# Minibinder mutations against a CMP/dCMP-type deaminase domain-containing protein

The target is a CMP/dCMP-type deaminase domain-containing protein.

Target sequence: MSKVKNIIDMIMKLEERPSWHEYFLMVAFLISKRASCDRLKVGCVITFNNRVVSTGYNGHIKGAVHTSVIVDGHEQMTIHAETNAVADAAARSGQLEGSTAYITSYPCINCAKSLIAAGIKEIFYCNDYKNNIICEKLYKIANVNITKIVID

Starting binder sequence: QFSGFLSPDFDLDAEIEDPNSEAYRRAEEWLPLFEEELAALSPEELREQMRNLADDYFESFGPAAEERKEEFLEKYGIDPQAYLTFAVLILFSQ

The predicted pose of the binder on its target:
């Protein structure tokens, strides 16, 4: 409770209207704190015309019992934030063509495939995380713009 | 479903080293798309690129796969053909 109060107090001290990039990135970081595992916590916000279409964080499949399934020492049934955000949109609206994704960390190659296949046209991310030239080339081939947003 | 599922026991050496493997042949087809980017990388930069892919692939198998990952990186970490072949395996496995 007190830590939430401190965050609210910091928000209320903002002197300037946040830009859309600042707004959606703050939402993505807040969403990342919902991640259900101890691995890197990732949040994803998908927008269209500056409206939130869907959100996701890395965790269990939507509707699954919140019980980790361990197979040979590996946690199963967890899905990346980007995939959960795409699946959330499919469950509710059915279309992401032309949308923008705000992601707390660089998407992995499998998430890049999902975002491209869903029709995402712009990706903004904050933290480098296992960046690779394969994904960069895939985005170029698919005409998807990916941009690192530096927050200072 | 994860079609084309690759396990720690999957014979990565066979796929990467055999010019007749499907992954190797597809990597040869992809080479022109990546030739300039790969040529610009130092061996250390290529190792970092390979580590980034391997971290994602081997992470799904948990801590038990860490030794296998490090052995893989020691063997293939600065081999451009191995990099493309591995990327093709990851990208087209479904």
């Amino acid at each position: 409770m007190s830590k939430v109060k401190n965050i609210i107090d910091m928000i209320m001290k903002l002197e300037e209207r946040p830009s859309w990039h600042e707004y959606f990135l703050m939402v993505a970081f807040l969403i990342s704190k919902r991640a259900s595992c101890d691995r890197l916590k990732v949040g994803c916000v998908i927008t269209f015309n500056n409206r939130v279409v869907s959100t996701g964080y890395n965790g269990h499949i939507k509707g699954a019992v919140h019980t980790s399934v361990i197979v040979d020492g590996h946690e199963q049934m967890t899905i990346h934030a980007e995939t959960n955000a795409v699946a959330d949109a499919a469950a509710r609206s059915g279309q992401l063509e032309g949308s923008t994704a705000y992601i707390t960390s660089y998407p992995c190659i499998n998430c890049a495939k999902s975002l491209i296949a869903a029709g995402i046209k712009e990706i903004f991310y904050c933290n480098d995380y296992k960046n690779n030239i394969i994904c960069e080339k895939l985005y170029k081939i698919a005409n998807v713009n990916i941009t690192k947003i530096v927050i200072d | 479903q994860f079609s084309g599922f690759l396990s720690p026991d999957f014979d990565l050496d066979a796929e990467i080293e055999d010019p007749n493997s499907e992954a190797y042949r597809r990597a040869e087809e992809w080479l022109p798309l990546f030739e300039e980017e790969l040529a610009a990388l130092s061996p250390e930069e290529l190792r970092e690129q390979m580590r980034n892919l391997a971290d994602d692939y081997f992470e799904s198998f948990g801590p038990a796969a860490e030794e296998r990952k490090e052995e893989f990186l020691e063997k293939y970490g600065i081999d451009p053909q191995a990099y493309l072949t591995f990327a093709v395996l990851i990208l087209f496995s479904q």

All structures and effects described here come from computational predictions of the interface, not from measurements.

## 1. N52->T/L53->A

According to the prediction, N52->T/L53->A makes the starting binder far worse at holding the target. In binder helix 3, N52 rests against target K130 and hydrogen bonds to the backbone of target N131, while L53 grazes target N132. The mutant has no reliable placement. Threonine may be too short for that bond, and alanine removes nonpolar surface, but the two effects cannot be separated. The starting design is kept.

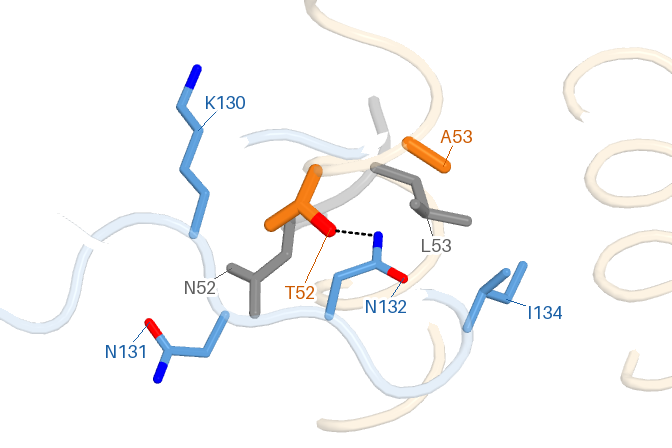
N52->T/L53->A near target K130, N131 and N132, with old side chains in gray, new ones in orange and target residues in blue. These views use one predicted model apiece and draw its polar contacts as dashes; only those that persist from model to model count as bonds in the text.

## 2. L53->D/D56->L

Relative to the starting design, L53->D/D56->L seems to strongly disfavor complex formation. Both binder positions touch the target lightly, L53 at N132 and D56 at C108, I109 and K130. No dependable pose emerges for the mutant. Moving the acid away from a lysine and into a leucine's place may mismatch both sites. The pair is dropped.

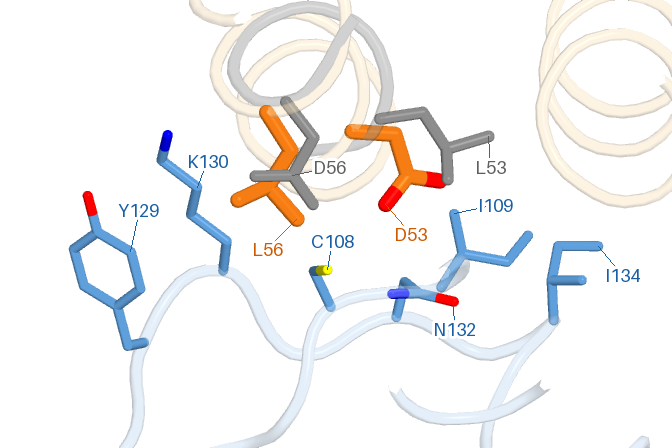
L53->D/D56->L laid onto the earlier pose, near target C108, I109, K130 and N132.

## 3. F34->R/L38->Q/P63->F

The F34->R/L38->Q/P63->F mutant shows much poorer predicted binding. In binder helix 2, F34 lies against target I134 and K137, and L38 brushes target I133. The binder's loop residue P63 has no lasting contact. The mutant cannot be placed with confidence, plausibly because polar side chains now face isoleucines and arginine brings positive charge toward a lysine. None of the mutations is kept.

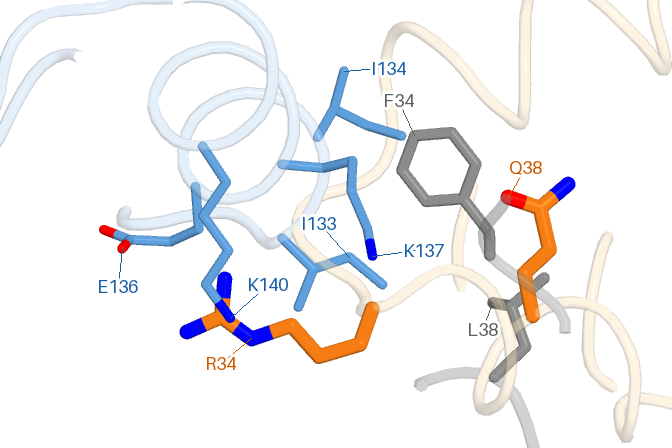
F34->R/L38->Q laid onto the earlier pose, near target I133, I134 and K137.

## 4. Q49->N/N52->T/L91->A

The prediction has Q49->N/N52->T/L91->A holding the target far less well. Binder Q49 sits against target N132 and I133 and hydrogen bonds to the latter's backbone. L91, in binder helix 5, covers target I109, K113 and L138, and its backbone bonds to K113. The mutant's pose is unresolved. Shorter side chains at 49 and 52 could miss the target backbone, while alanine offers little packing. The starting design stays.

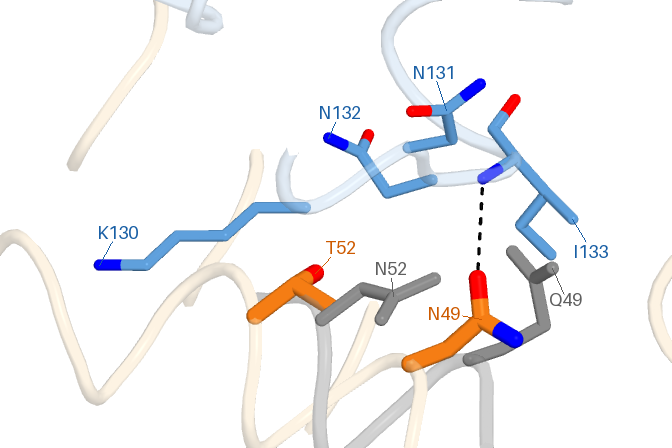
Q49->N/N52->T beside target K130, N131, N132 and I133.

## 5. L38->W/N52->T/L91->Q

Compared with the starting design, L38->W/N52->T/L91->Q appears to disfavor complex formation. Binder W38 meets target I133 more fully than leucine does, and F34 also reaches it. However, T52 touches target K130 without bonding to N131, and Q91 retains only target I109. The binder shifts, and its D55, A87 and I90 lose their packing on target K130, I134 and I109, respectively. These losses probably outweigh the gains, and the mutant is set aside.

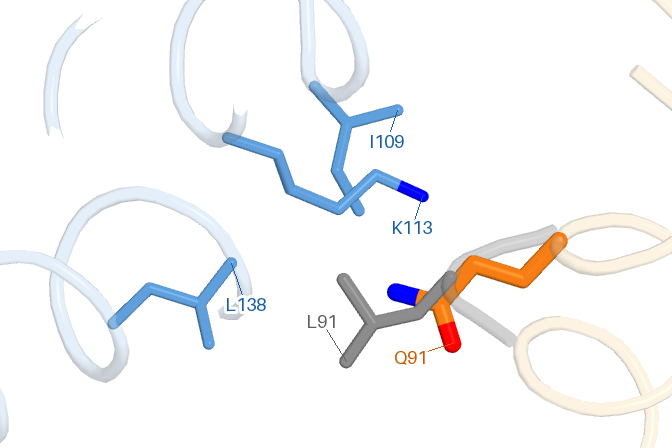
L91->Q beside target I109, K113 and L138.

## 6. F34->Q/E59->A

The F34->Q/E59->A mutant shows sharply weaker binding in the model. Glutamine replaces the binder's ring against target I134 and K137, and alanine removes a helix 3 acid that skims target R39 and K130. No trustworthy pose results. A polar residue at 34 is again a possible cause, though the second mutation may contribute. Neither is kept.

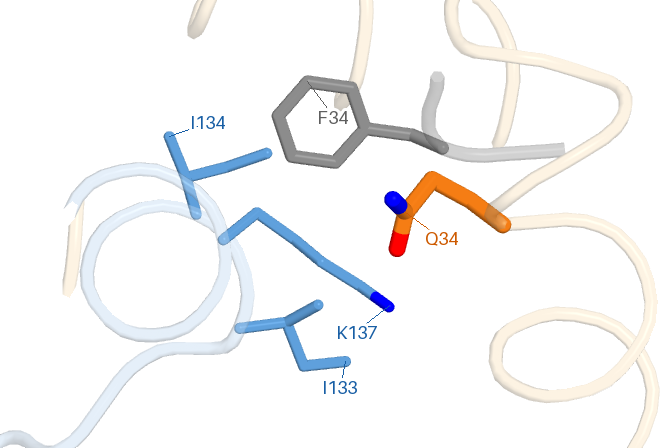
F34->Q beside target I133, I134 and K137.

## 7. E59->F

According to the prediction, E59->F alone makes the binder far worse at holding the target. The original glutamate only grazes target R39 and K130, yet the mutant has no reliable placement. A rigid aromatic ring may suit this charged spot poorly, but such light contacts do not explain the size of the effect. E59 stays.

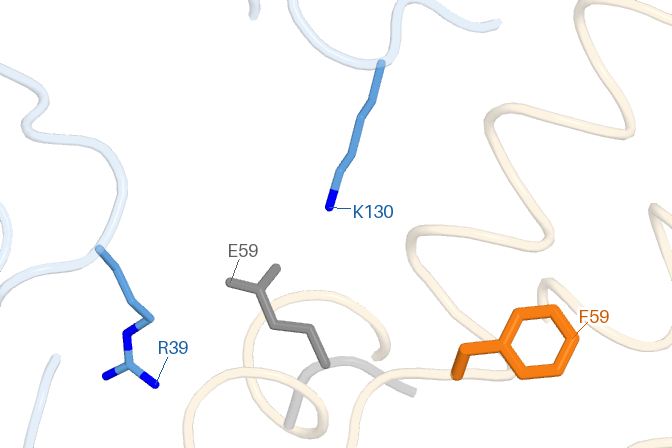
E59->F laid onto the earlier pose, near target R39 and K130.

## 8. L84->P

Relative to the starting design, L84->P seems to heavily disfavor complex formation. Binder L84 hardly meets target I134, but it lies within helix 5, which supplies several other contacts. Proline lacks a backbone amide hydrogen and tends to break helices, which could explain why no convincing pose is found. The mutation is dropped.

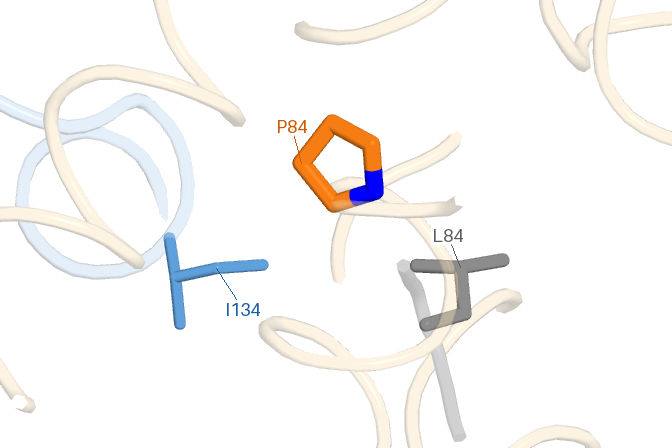
L84->P laid onto the earlier pose, near target I134.

## 9. L33->Y/Q49->K/N52->E

The L33->Y/Q49->K/N52->E mutant shows much poorer computed binding. Binder L33 bonds to target K137 through its backbone, which tyrosine could in principle preserve. Q49 and N52 bond to the target backbone at I133 and N131, and charged replacements may not reproduce that geometry. The mutant's placement is too uncertain to tell, and the starting design remains.

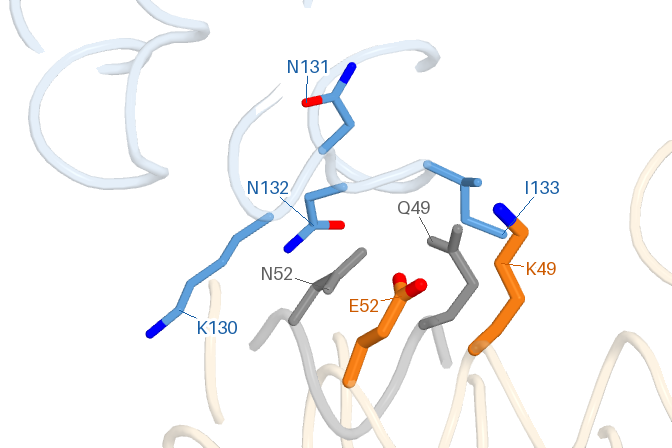
Q49->K/N52->E beside target K130, N131, N132 and I133.

## 10. Y83->F

The prediction has Y83->F making the binder better at holding the target. This helix 5 ring lies against target I133 and I134 both before and after. Only the hydroxyl is removed, so the gain may reflect a better match between a fully nonpolar ring and two isoleucines. This mutant becomes the best design so far.

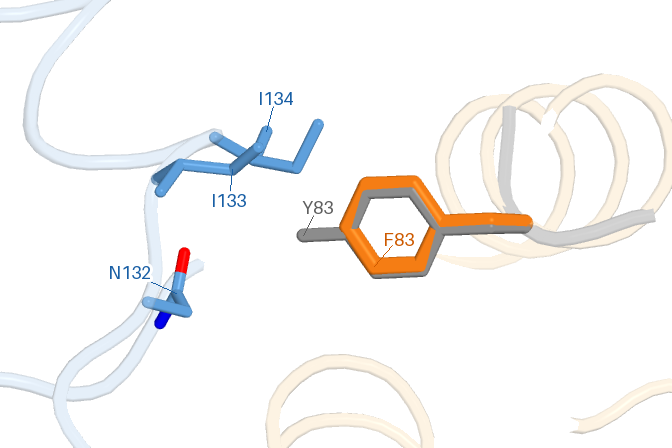
Y83->F beside target N132, I133 and I134.

## 11. Q94->N

Relative to the best design so far, Q94->N seems to leave complex formation essentially unaffected. The binder's terminal glutamine brushes target N110 and K113, while asparagine brushes only K113. Elsewhere, binder E59 gains packing and a backbone hydrogen bond with target H74, without evident benefit. Q94 is retained.

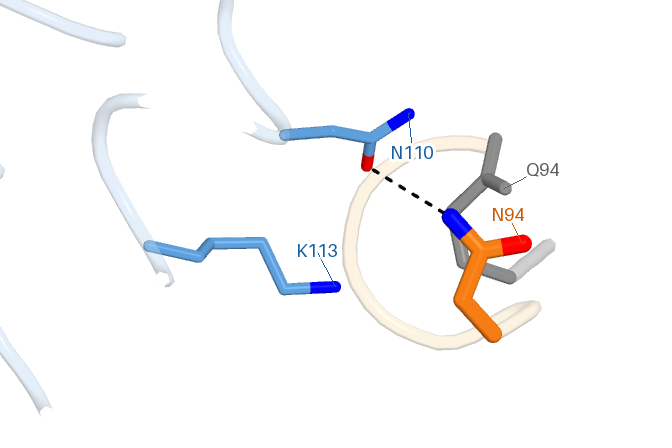
Q94->N beside target N110 and K113.

## 12. L33->Q/E37->Q/D56->T

The L33->Q/E37->Q/D56->T mutant shows far weaker predicted binding. In the best design so far, binder E37 and D56 form salt bridges with target K137 and K130. Both bridges vanish: Q37 merely skims target I133, and T56 rests on target N110. Binder Q33 still hydrogen bonds to K137. New contacts from binder L53, I90 and L91 to target I109, K113 and I134, respectively, apparently cannot make up for the lost charge pairs. The mutant is dropped.

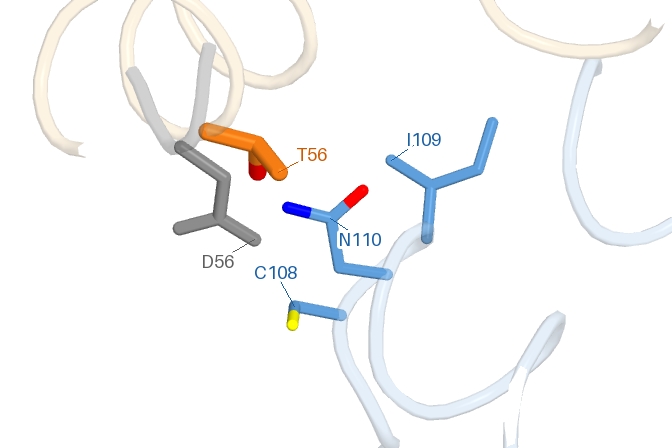
D56->T near target C108, I109 and N110, with the old binder laid onto the new pose.

## 13. L53->I/F92->Y

According to the prediction, L53->I/F92->Y improves the binder's hold on the target. Binder L53 packs against target N132, and isoleucine adds target I109, a suitable nonpolar partner. In helix 5, Y92 grazes target K113 where phenylalanine has no persistent contact, and neighboring S93 gains a backbone hydrogen bond to that lysine. Either mutation could be responsible. Both join Y83->F in the best design so far.

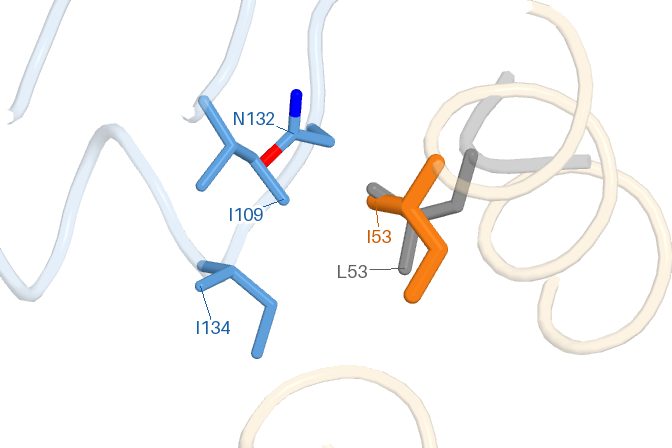
L53->I beside target I109, N132 and I134.

## 14. L31->E/S60->Q

Against the best design so far, L31->E/S60->Q seems to strongly disfavor complex formation. Neither L31 in binder helix 2 nor S60 in helix 3 keeps a contact with the target, yet the mutant has no dependable pose. The contacts offer no explanation, though a charge in place of leucine might disturb the binder's own fold. Neither mutation is kept.

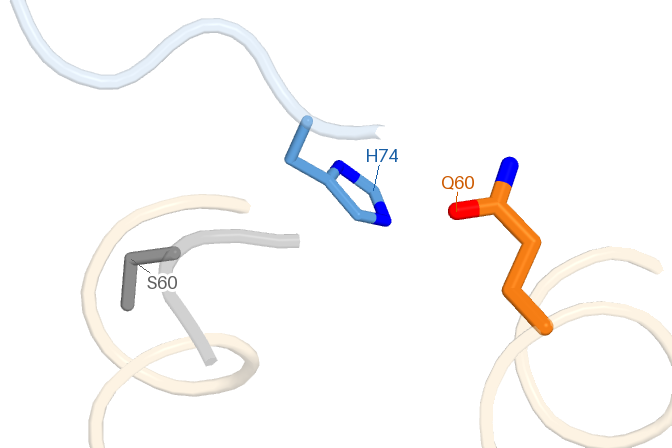
S60->Q laid onto the earlier pose, near target H74.

## 15. D55->Y

The D55->Y mutant shows roughly unchanged binding in the model. Binder D55, in helix 3, packs against target K130 and forms a salt bridge with it. Tyrosine gives up the bridge but spans target Y129 and K130, while binder S93 loses its bond to target K113. The added packing may offset these losses. D55 stays.

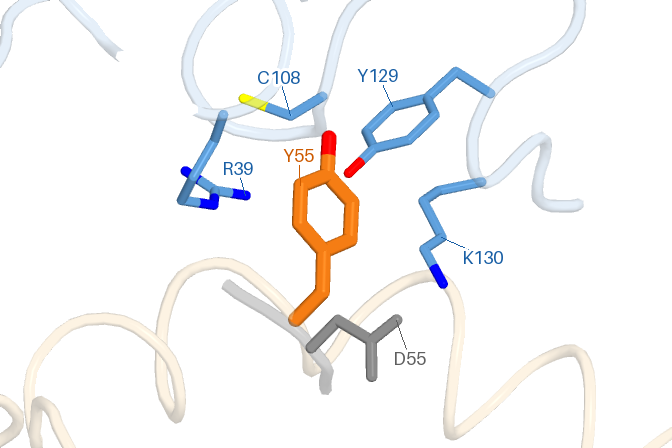
D55->Y near target R39, Y129 and K130.

## 16. F34->I/E59->R/L91->V

The prediction has F34->I/E59->R/L91->V holding the target better than the best design so far. Binder I34 keeps target I133 and K137 but gives up I134. V91 keeps target L138 and the backbone bond to K113, but loses packing on I109 and K113. Binder W30 now settles against target K137 and L138, and binder L38 against target I133, so the smaller side chains may allow a closer fit.

Binder R59 trades glutamate's salt bridges with target R39 and K130 for packing on R39, leaving like charges close together. It may be tolerated rather than helpful, since no mutant isolates it. All three mutations are carried forward.

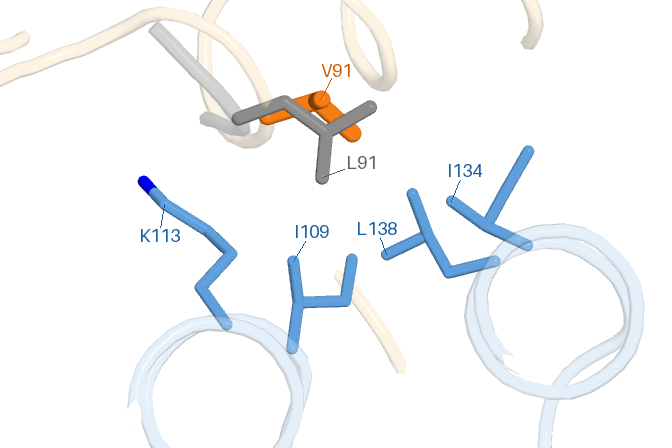
L91->V beside target I109, K113, I134 and L138.

## What the predictions favor

The best design overall carries F34->I/L53->I/E59->R/Y83->F/L91->V/F92->Y. It has a confidently modelled interface and is predicted to bind far better than the starting design.

Final binder sequence: QFSGFLSPDFDLDAEIEDPNSEAYRRAEEWLPLIEEELAALSPEELREQMRNIADDYFRSFGPAAEERKEEFLEKYGIDPQAFLTFAVLIVYSQ

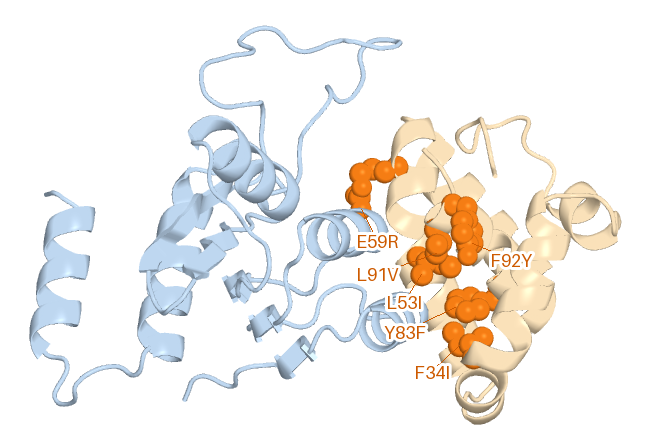
The final complex, with the target in pale blue, the binder in pale orange and side chains that differ from the start as orange spheres.

The predictions favor nonpolar cover for target I109, I133, I134 and L138, supplied by binder W30, I34, L38, I53, F83, A87, I90 and V91. Fit seems to matter more than bulk. Phenylalanine over tyrosine at 83 is the only gain traced to a single mutation.

Around this patch, they favor binder amides Q49 and N52 for bonding to the target backbone at I133 and N131. Acids at binder 37 and 56 pair with target K137 and K130, while 55 accepts aspartate or tyrosine. The binder backbone also contributes, bonding to target K137 from position 33 and to K113 from 90, 91 and 93.

The changes to avoid are proline within helix 5, phenylalanine at 59 and, judging from combined mutations, polar residues at 34, alanine or polar residues at 53 and 91, replacement of Q49 or N52, and loss of the acids at 37 and 56 together.